Engineer: The target is a putative bacterial pterin-4-alpha-carbinolamine dehydratase: MTREEFEPMLKELKGWEIKNDERLLKSYKFNDFKSSLKLANEIGELAERENHHPDLLVRWGELGIELWTHAVGGLTESDFILAAKIDKIKE

The starting design is a 69-residue minibinder: MPKLSAATAERRVQELRREMRELDDKAARLPPGDRAELARVRREKMADLREAIRLIMNSERPSAYARAQ

A model of the two together, with the target as the first chain:
Amino acid sequence: MTREEFEPMLKELKGWEIKNDERLLKSYKFNDFKSSLKLANEIGELAERENHHPDLLVRWGELGIELWTHAVGGLTESDFILAAKIDKIKE
Amino acid sequence: MPKLSAATAERRVQELRREMRELDDKAARLPPGDRAELARVRREKMADLREAIRLIMNSERPSAYARAQ
């Protein structure tokens, strides 16, 4: 995907950023480790249903999410679709 | 498109992805100078995909996957 293709989709999402035109990133903040782990598990179940899997970093008080498509080494429509569904988990 | 139909938006998303892949396959079999119409159609489908994503973001929460638990 080109920057002209994915920038409009980024505007439909909440709090996601694009890094190097290759990665879609978001971070959630919490007050403990358990909350970070709980959201990571909910995203994991979604990822299995979608057959599209993010990179997750589970820390005390934070969940980091990185989306990209390995087959192309960058972003595809699948990354933005999953990002929207992740937003719906914590709307 | 109804604002309340997240399932319909999901179905549309999958259809658009398939259609865009088919367009890309057709374009790959054409000389570069003959690809303009397929590129225009692909841009229209990307715009439709953006709208389908917007409908997902604005849908009411289905109890199965959007409910806070």

How does it sit?

Analyst: Every structure and outcome here is computed, with no measured affinity behind it. Binder helix 2 lays M46 and L49 against target M9 and E77, and M57 against target L13, K14, A84 and D87. Its R42, R50 and R54 pair with target glutamates. From helix 1, E10 forms a salt bridge with target K85, while R17 hydrogen-bonds to target S78 and rests on I81.

Engineer: With that as the baseline, what do the binder substitutions R17K/Y65I/A66F do?

Analyst: Predicted affinity is about the same, so the baseline stays. Lysine keeps the contact with target I81 but loses the hydrogen bond to S78. Binder positions 65 and 66, in helix 3, make no steady contact before or after.

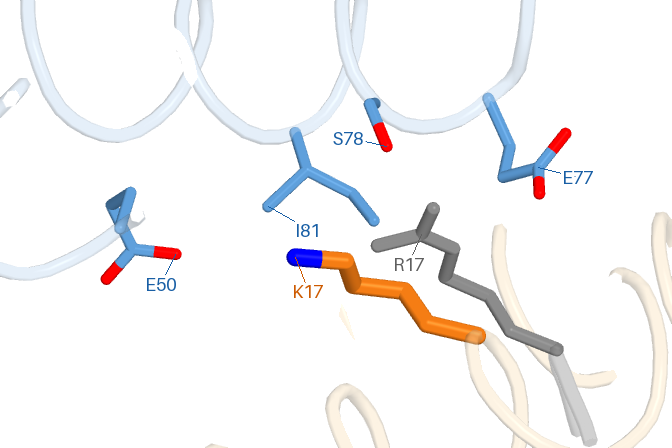
R17K near target E50, E77, S78 and I81, with the old side chain gray, the new one orange and target residues blue. Each close-up shows one of several predicted models, with close polar atoms joined by dashes; the description keeps to bonds found in a majority of the models.

Engineer: What about M57Q/P62W/A66L?

Analyst: Predicted affinity is much higher, and this becomes the baseline. Q57 trades methionine's packing for hydrogen bonds to target D87 and the E12 backbone, while its own backbone bonds to target K88. Two previously idle helix 3 positions engage: W62 lies against target K85 and K88, and L66 against target L46 and K85, with a backbone hydrogen bond to R49. Any of the three may contribute.

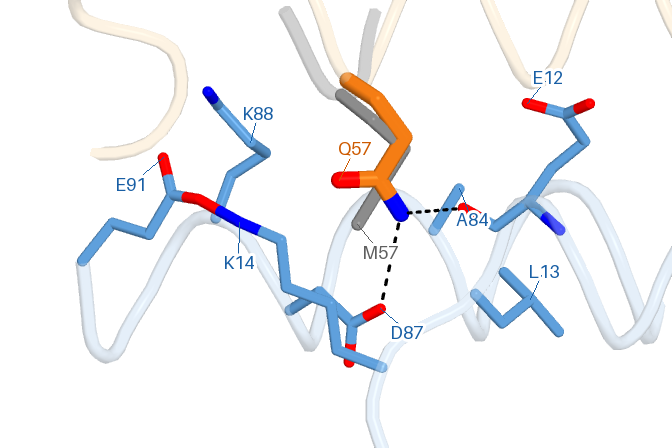
M57Q among target E12, K14, D87 and K88.

Engineer: And I53V/Q57M/L66P?

Analyst: The predicted effect is strongly negative, and no reliable pose emerges. Valine shortens a helix 2 side chain that touches target M9 and E12, methionine lacks glutamine's hydrogen-bonding amide, and proline may distort helix 3. Their effects cannot be separated.

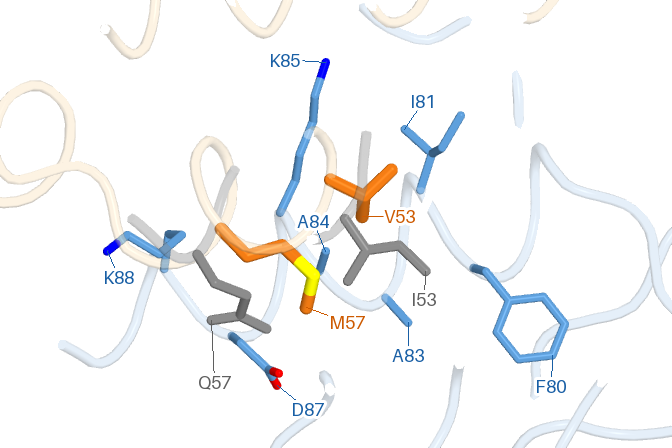
Q57M and I53V overlaid on the baseline pose, near target F80, A84 and D87.

Engineer: How does R42K/Q57E/R67Y fare?

Analyst: Predicted affinity is much lower, with no dependable placement. Glutamate at 57 would face target D87, so repulsion is plausible. The design also alters R42, which pairs with target E5, and R67, which only grazes target R49.

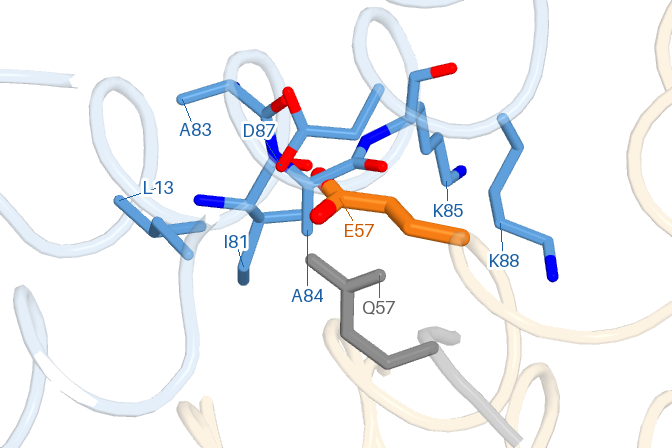
Q57E overlaid on the baseline pose, near target A84, D87 and K88.

Engineer: What comes of A9T/A36K/Q57A?

Analyst: Predicted affinity is lower. Binder positions 9 and 36 have no steady target contact either way. A57 keeps the backbone bond to target K88 but loses the bonds to E12 and D87, the likeliest cost.

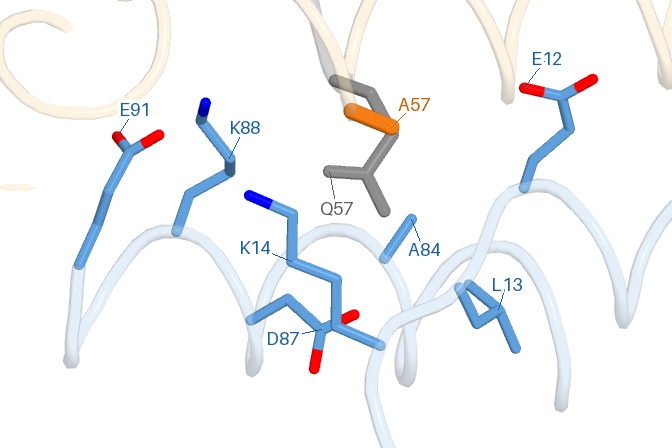
Q57A beside target E12, D87 and K88.

Engineer: And Q57A alone?

Analyst: It has a large negative predicted effect. Alanine merely brushes target E12, K14 and K88, and glutamine's hydrogen bonds are gone. This isolates position 57, where a methyl group seems too small to span the gap.

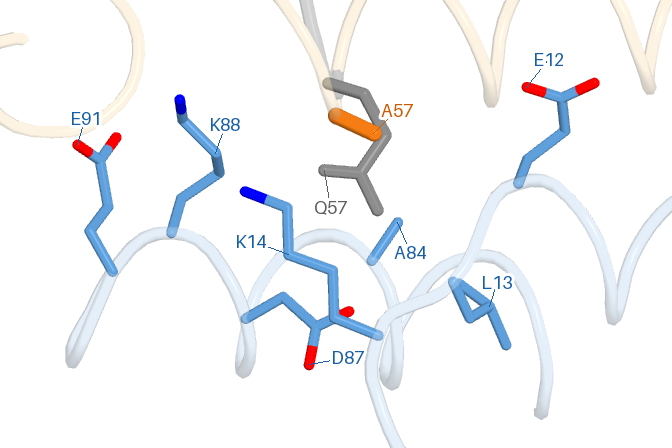
Q57A with target E12, K14, D87 and K88.

Engineer: What does A36R, in helix 2, do?

Analyst: Predicted affinity is higher, making this the baseline. Neither alanine nor arginine touches the target steadily, so the contacts do not explain the gain.

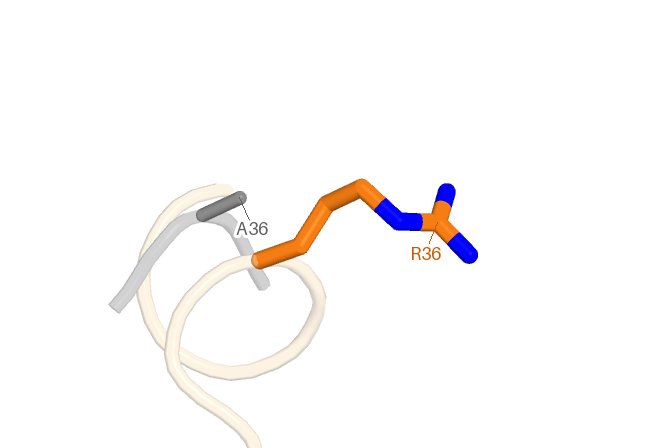
A36R, with no target residue close enough to draw.

Engineer: How about K3S/I53R/Q57E?

Analyst: Predicted affinity is far lower, and the pose is unresolved. Binder K3 is a loop residue without a steady partner. More likely liabilities are arginine's charge beside hydrophobic target M9 and glutamate's beside acidic target D87.

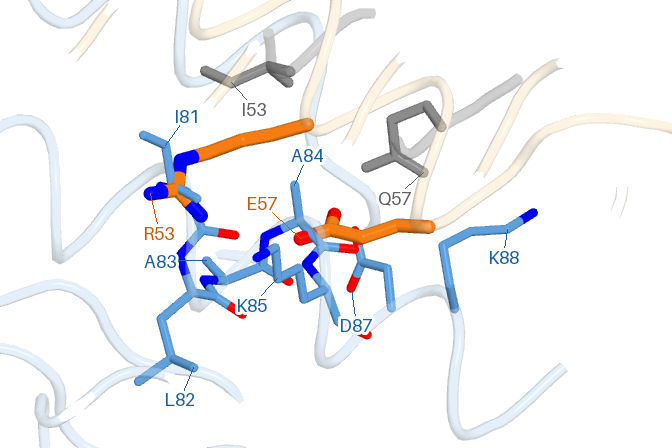
Q57E and I53R overlaid on the baseline pose, near target I81, A84 and D87.

Engineer: And P31S/D48L/E51R?

Analyst: The predicted effect is positive, and all three join the baseline. Neither loop position 31 nor helix 2 positions 48 and 51 contact the target steadily. Elsewhere, binder I56 gains contact with target K88 and binder L66 leaves target L46, but the cause of the gain is unclear.

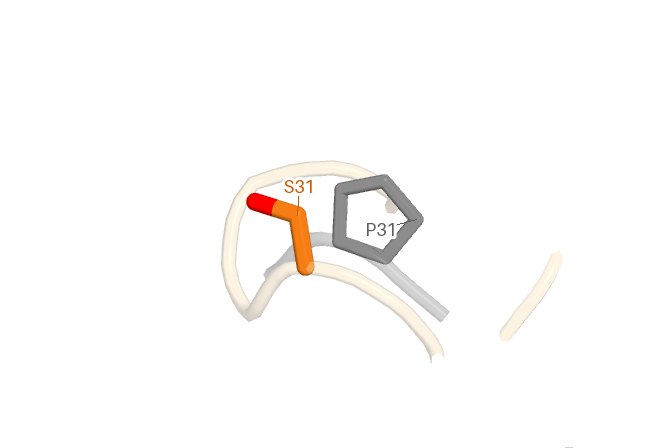
P31S, with no target residue within drawing range.

Engineer: What happens with I53Q?

Analyst: Predicted affinity is much lower, with no trustworthy pose. Isoleucine sits against target M9, E12 and F80. A polar amide probably suits that largely hydrophobic patch poorly, and here no other substitution shares the blame.

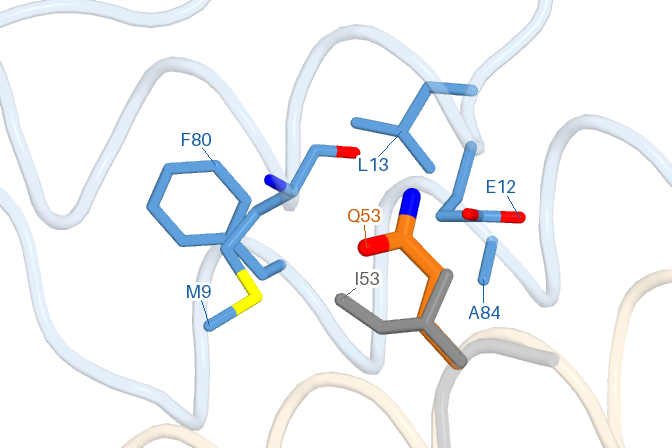
I53Q overlaid on the baseline pose, near target M9, E12 and F80.

Engineer: And E60Q, in the loop after helix 2?

Analyst: Predicted affinity is essentially unchanged, and the baseline stays. Glutamate only skims target K88 and E91, and glutamine has no steady partner, so this charge appears dispensable.

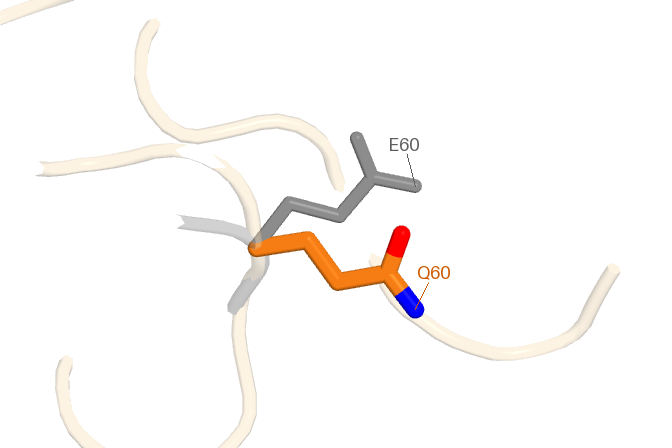
E60Q, with no target residue near enough to show.

Engineer: What about L49A, in helix 2?

Analyst: The predicted effect is neutral, so L49 remains. Alanine still touches target M9 and E77 but no longer reaches F80 or I81. Binder I53 picks up target I81, which may compensate.

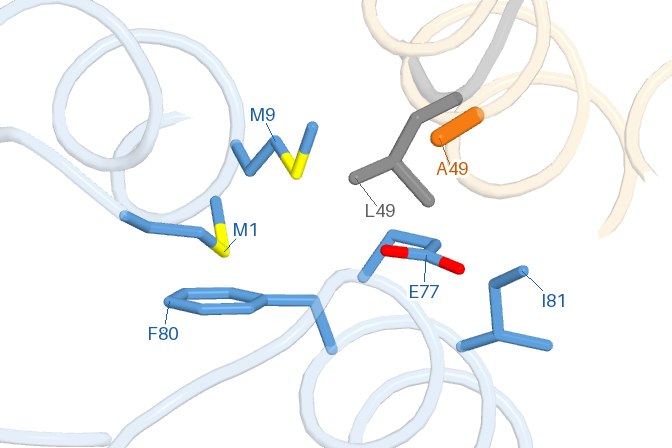
L49A facing target M9, E77, F80 and I81.

Engineer: How does Q57A/Y65S/L66A compare?

Analyst: Predicted affinity is lower. Position 57 again loses its bonds to target E12 and D87, A66 gives up leucine's contact with target I89, and S65 hardly reaches the target. The loss agrees with Q57A alone, though it is smaller here.

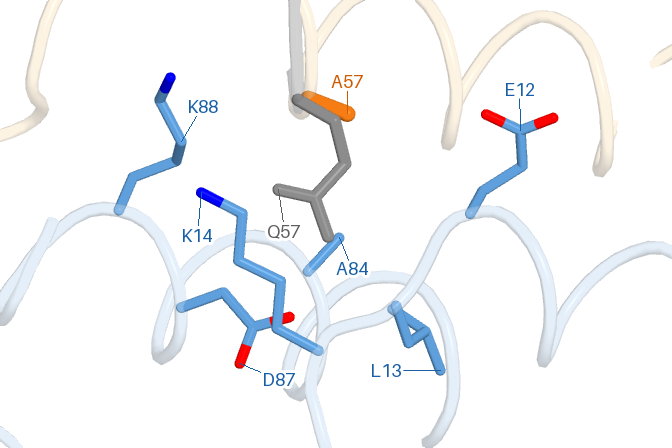
Q57A near target E12, A84, D87 and K88.

Engineer: And E19L/R51E/Q57M?

Analyst: Predicted affinity holds about level, leaving the baseline in place. Binder positions 19 and 51 have no steady partners. M57 nestles against target K14, A84 and D87 and keeps the backbone bond to K88, so packing may stand in for glutamine's side-chain hydrogen bonds.

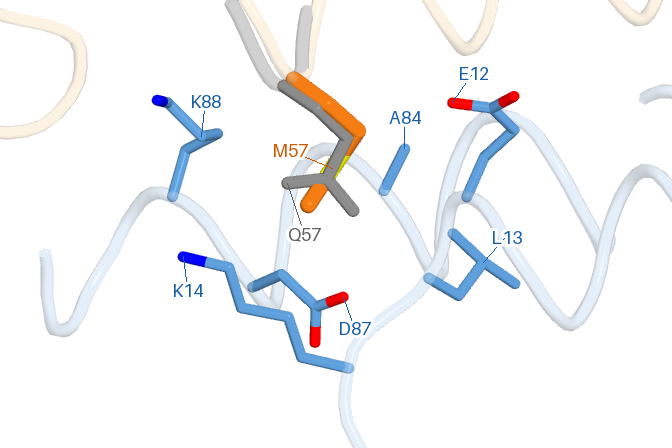
Q57M among target K14, A84, D87 and K88.

Engineer: What does L49F/E60A/W62G give?

Analyst: A negative predicted effect. F49 adds contact with target E12, and A60 and G62 make backbone bonds to target K88 and E91, respectively. However, tryptophan's broad ring no longer covers target K85 and K88, which may outweigh those additions.

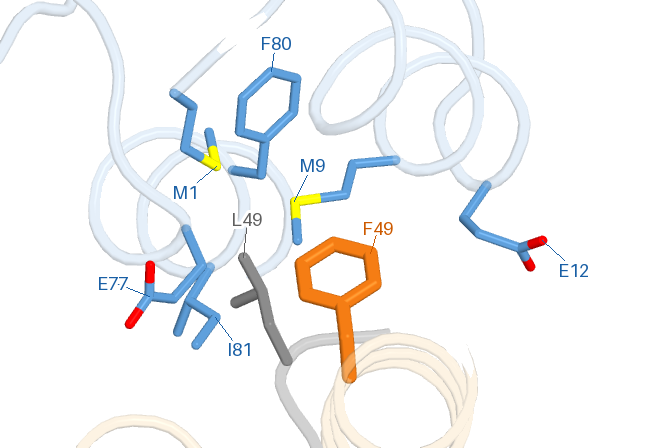
L49F beside target M9, E12, E77, F80 and I81.

Engineer: How about E10L/R17N/R42H?

Analyst: This design has lower predicted affinity. L10 still touches target K85 and H42 hydrogen-bonds to target E5, but both salt bridges vanish. The shorter N17 loses arginine's salt bridge to target E50 and hydrogen bond to S78. Lost charge pairing is a plausible shared cause.

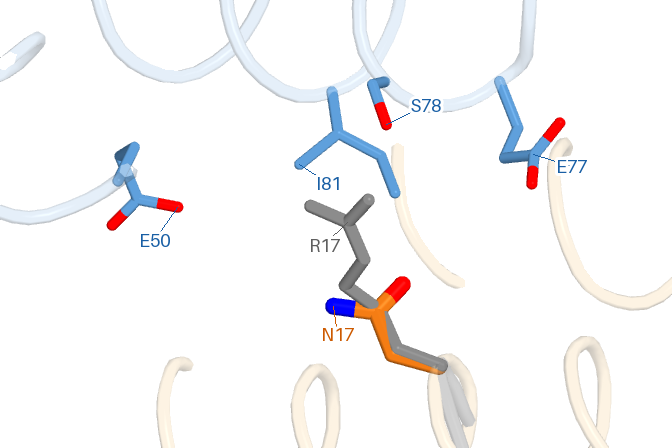
R17N near target E50, S78 and I81.

Engineer: And the loop substitutions S59G/E60D/R61Y?

Analyst: Predicted affinity is lower. G59 loses serine's backbone bond to target K88, D60 has no steady partner, and Y61 rests on target K85 where arginine meets E91. Binder Q57 also loses its bond to target E12, suggesting that the altered loop disturbs its neighbors.

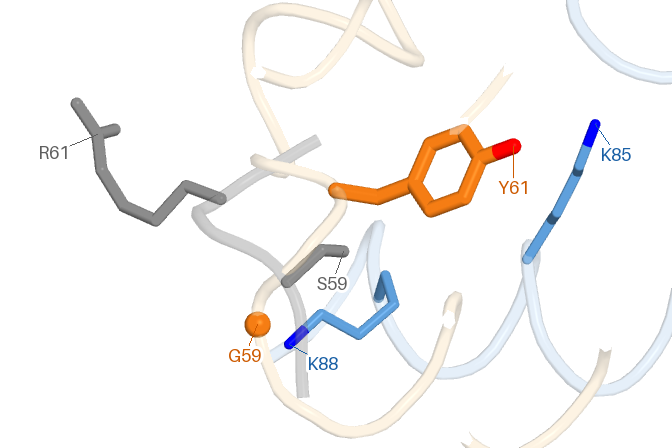
R61Y and S59G near target K85 and K88, with the old binder overlaid on the new pose.

Engineer: What about R17V/M20F/L66F?

Analyst: The predicted effect is strongly negative. Valine cannot make arginine's polar contacts with target E50 and S78. F20 touches target E77 as methionine does, while F66 exchanges packing on target I89 for a backbone bond to R49. No single substitution can be blamed.

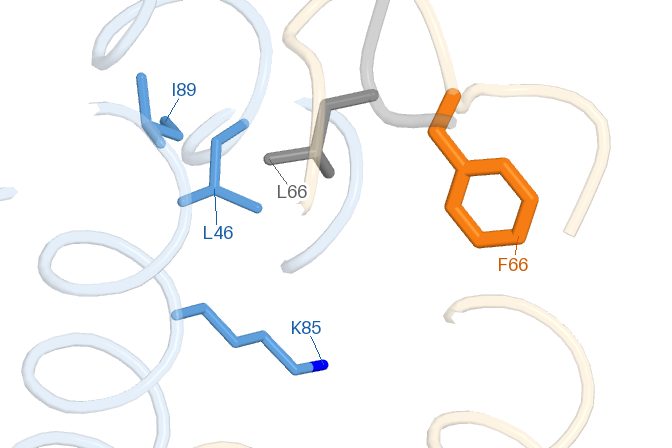
L66F near target L46, K85 and I89.

Engineer: And Q14K/R42N/I56R?

Analyst: Predicted affinity is much lower, without a credible pose. Binder I56, in helix 2, lies against target A84, K85 and K88, where arginine would probably be repelled. K14 could add positive charge near target K85, and N42 cannot form a salt bridge with target E5.

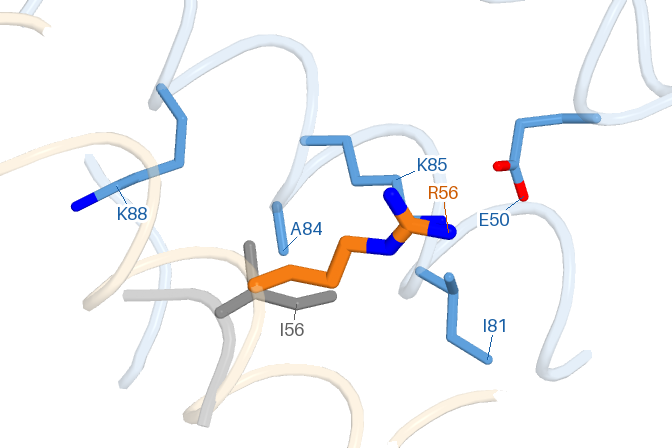
I56R overlaid on the baseline pose, near target A84, K85 and K88.

Engineer: Which design is best overall?

Analyst: The one carrying P31S/A36R/D48L/E51R/M57Q/P62W/A66L, with a confidently modelled interface and much higher predicted affinity than the start: MPKLSAATAERRVQELRREMRELDDKAARLSPGDRRELARVRREKMALLRRAIRLIQNSERWSAYLRAQ

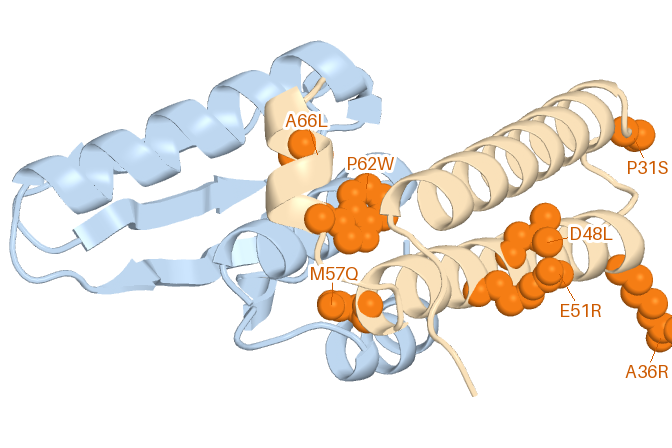
The final complex, with the target pale blue, the binder pale orange and side chains that differ from the start as orange spheres.

Engineer: What does this target want from a binder?

Analyst: The predictions favor a hydrophobic side chain at binder position 53, against target M9 and F80, and a long, uncharged one at 57, beside target D87. Glutamine serves there, and methionine appears tolerated. Single substitutions support the importance of both positions.

Evidence from combined substitutions is less direct. It favors nonpolar I56 and W62 against target K85 and K88, leucine at 66, and the existing S59 and R61 in the loop. It also favors complementary charges at binder positions 10, 17 and 42, facing target K85, E50 and E5. Binder position 49 tolerates alanine and 60 tolerates glutamine, while R36 helps for reasons the contacts do not reveal.

The predictions argue against glutamine at 53 and alanine at 57. More tentatively, they disfavor arginine at 53 or 56, glutamate at 57, and glycine at 62 or proline at 66.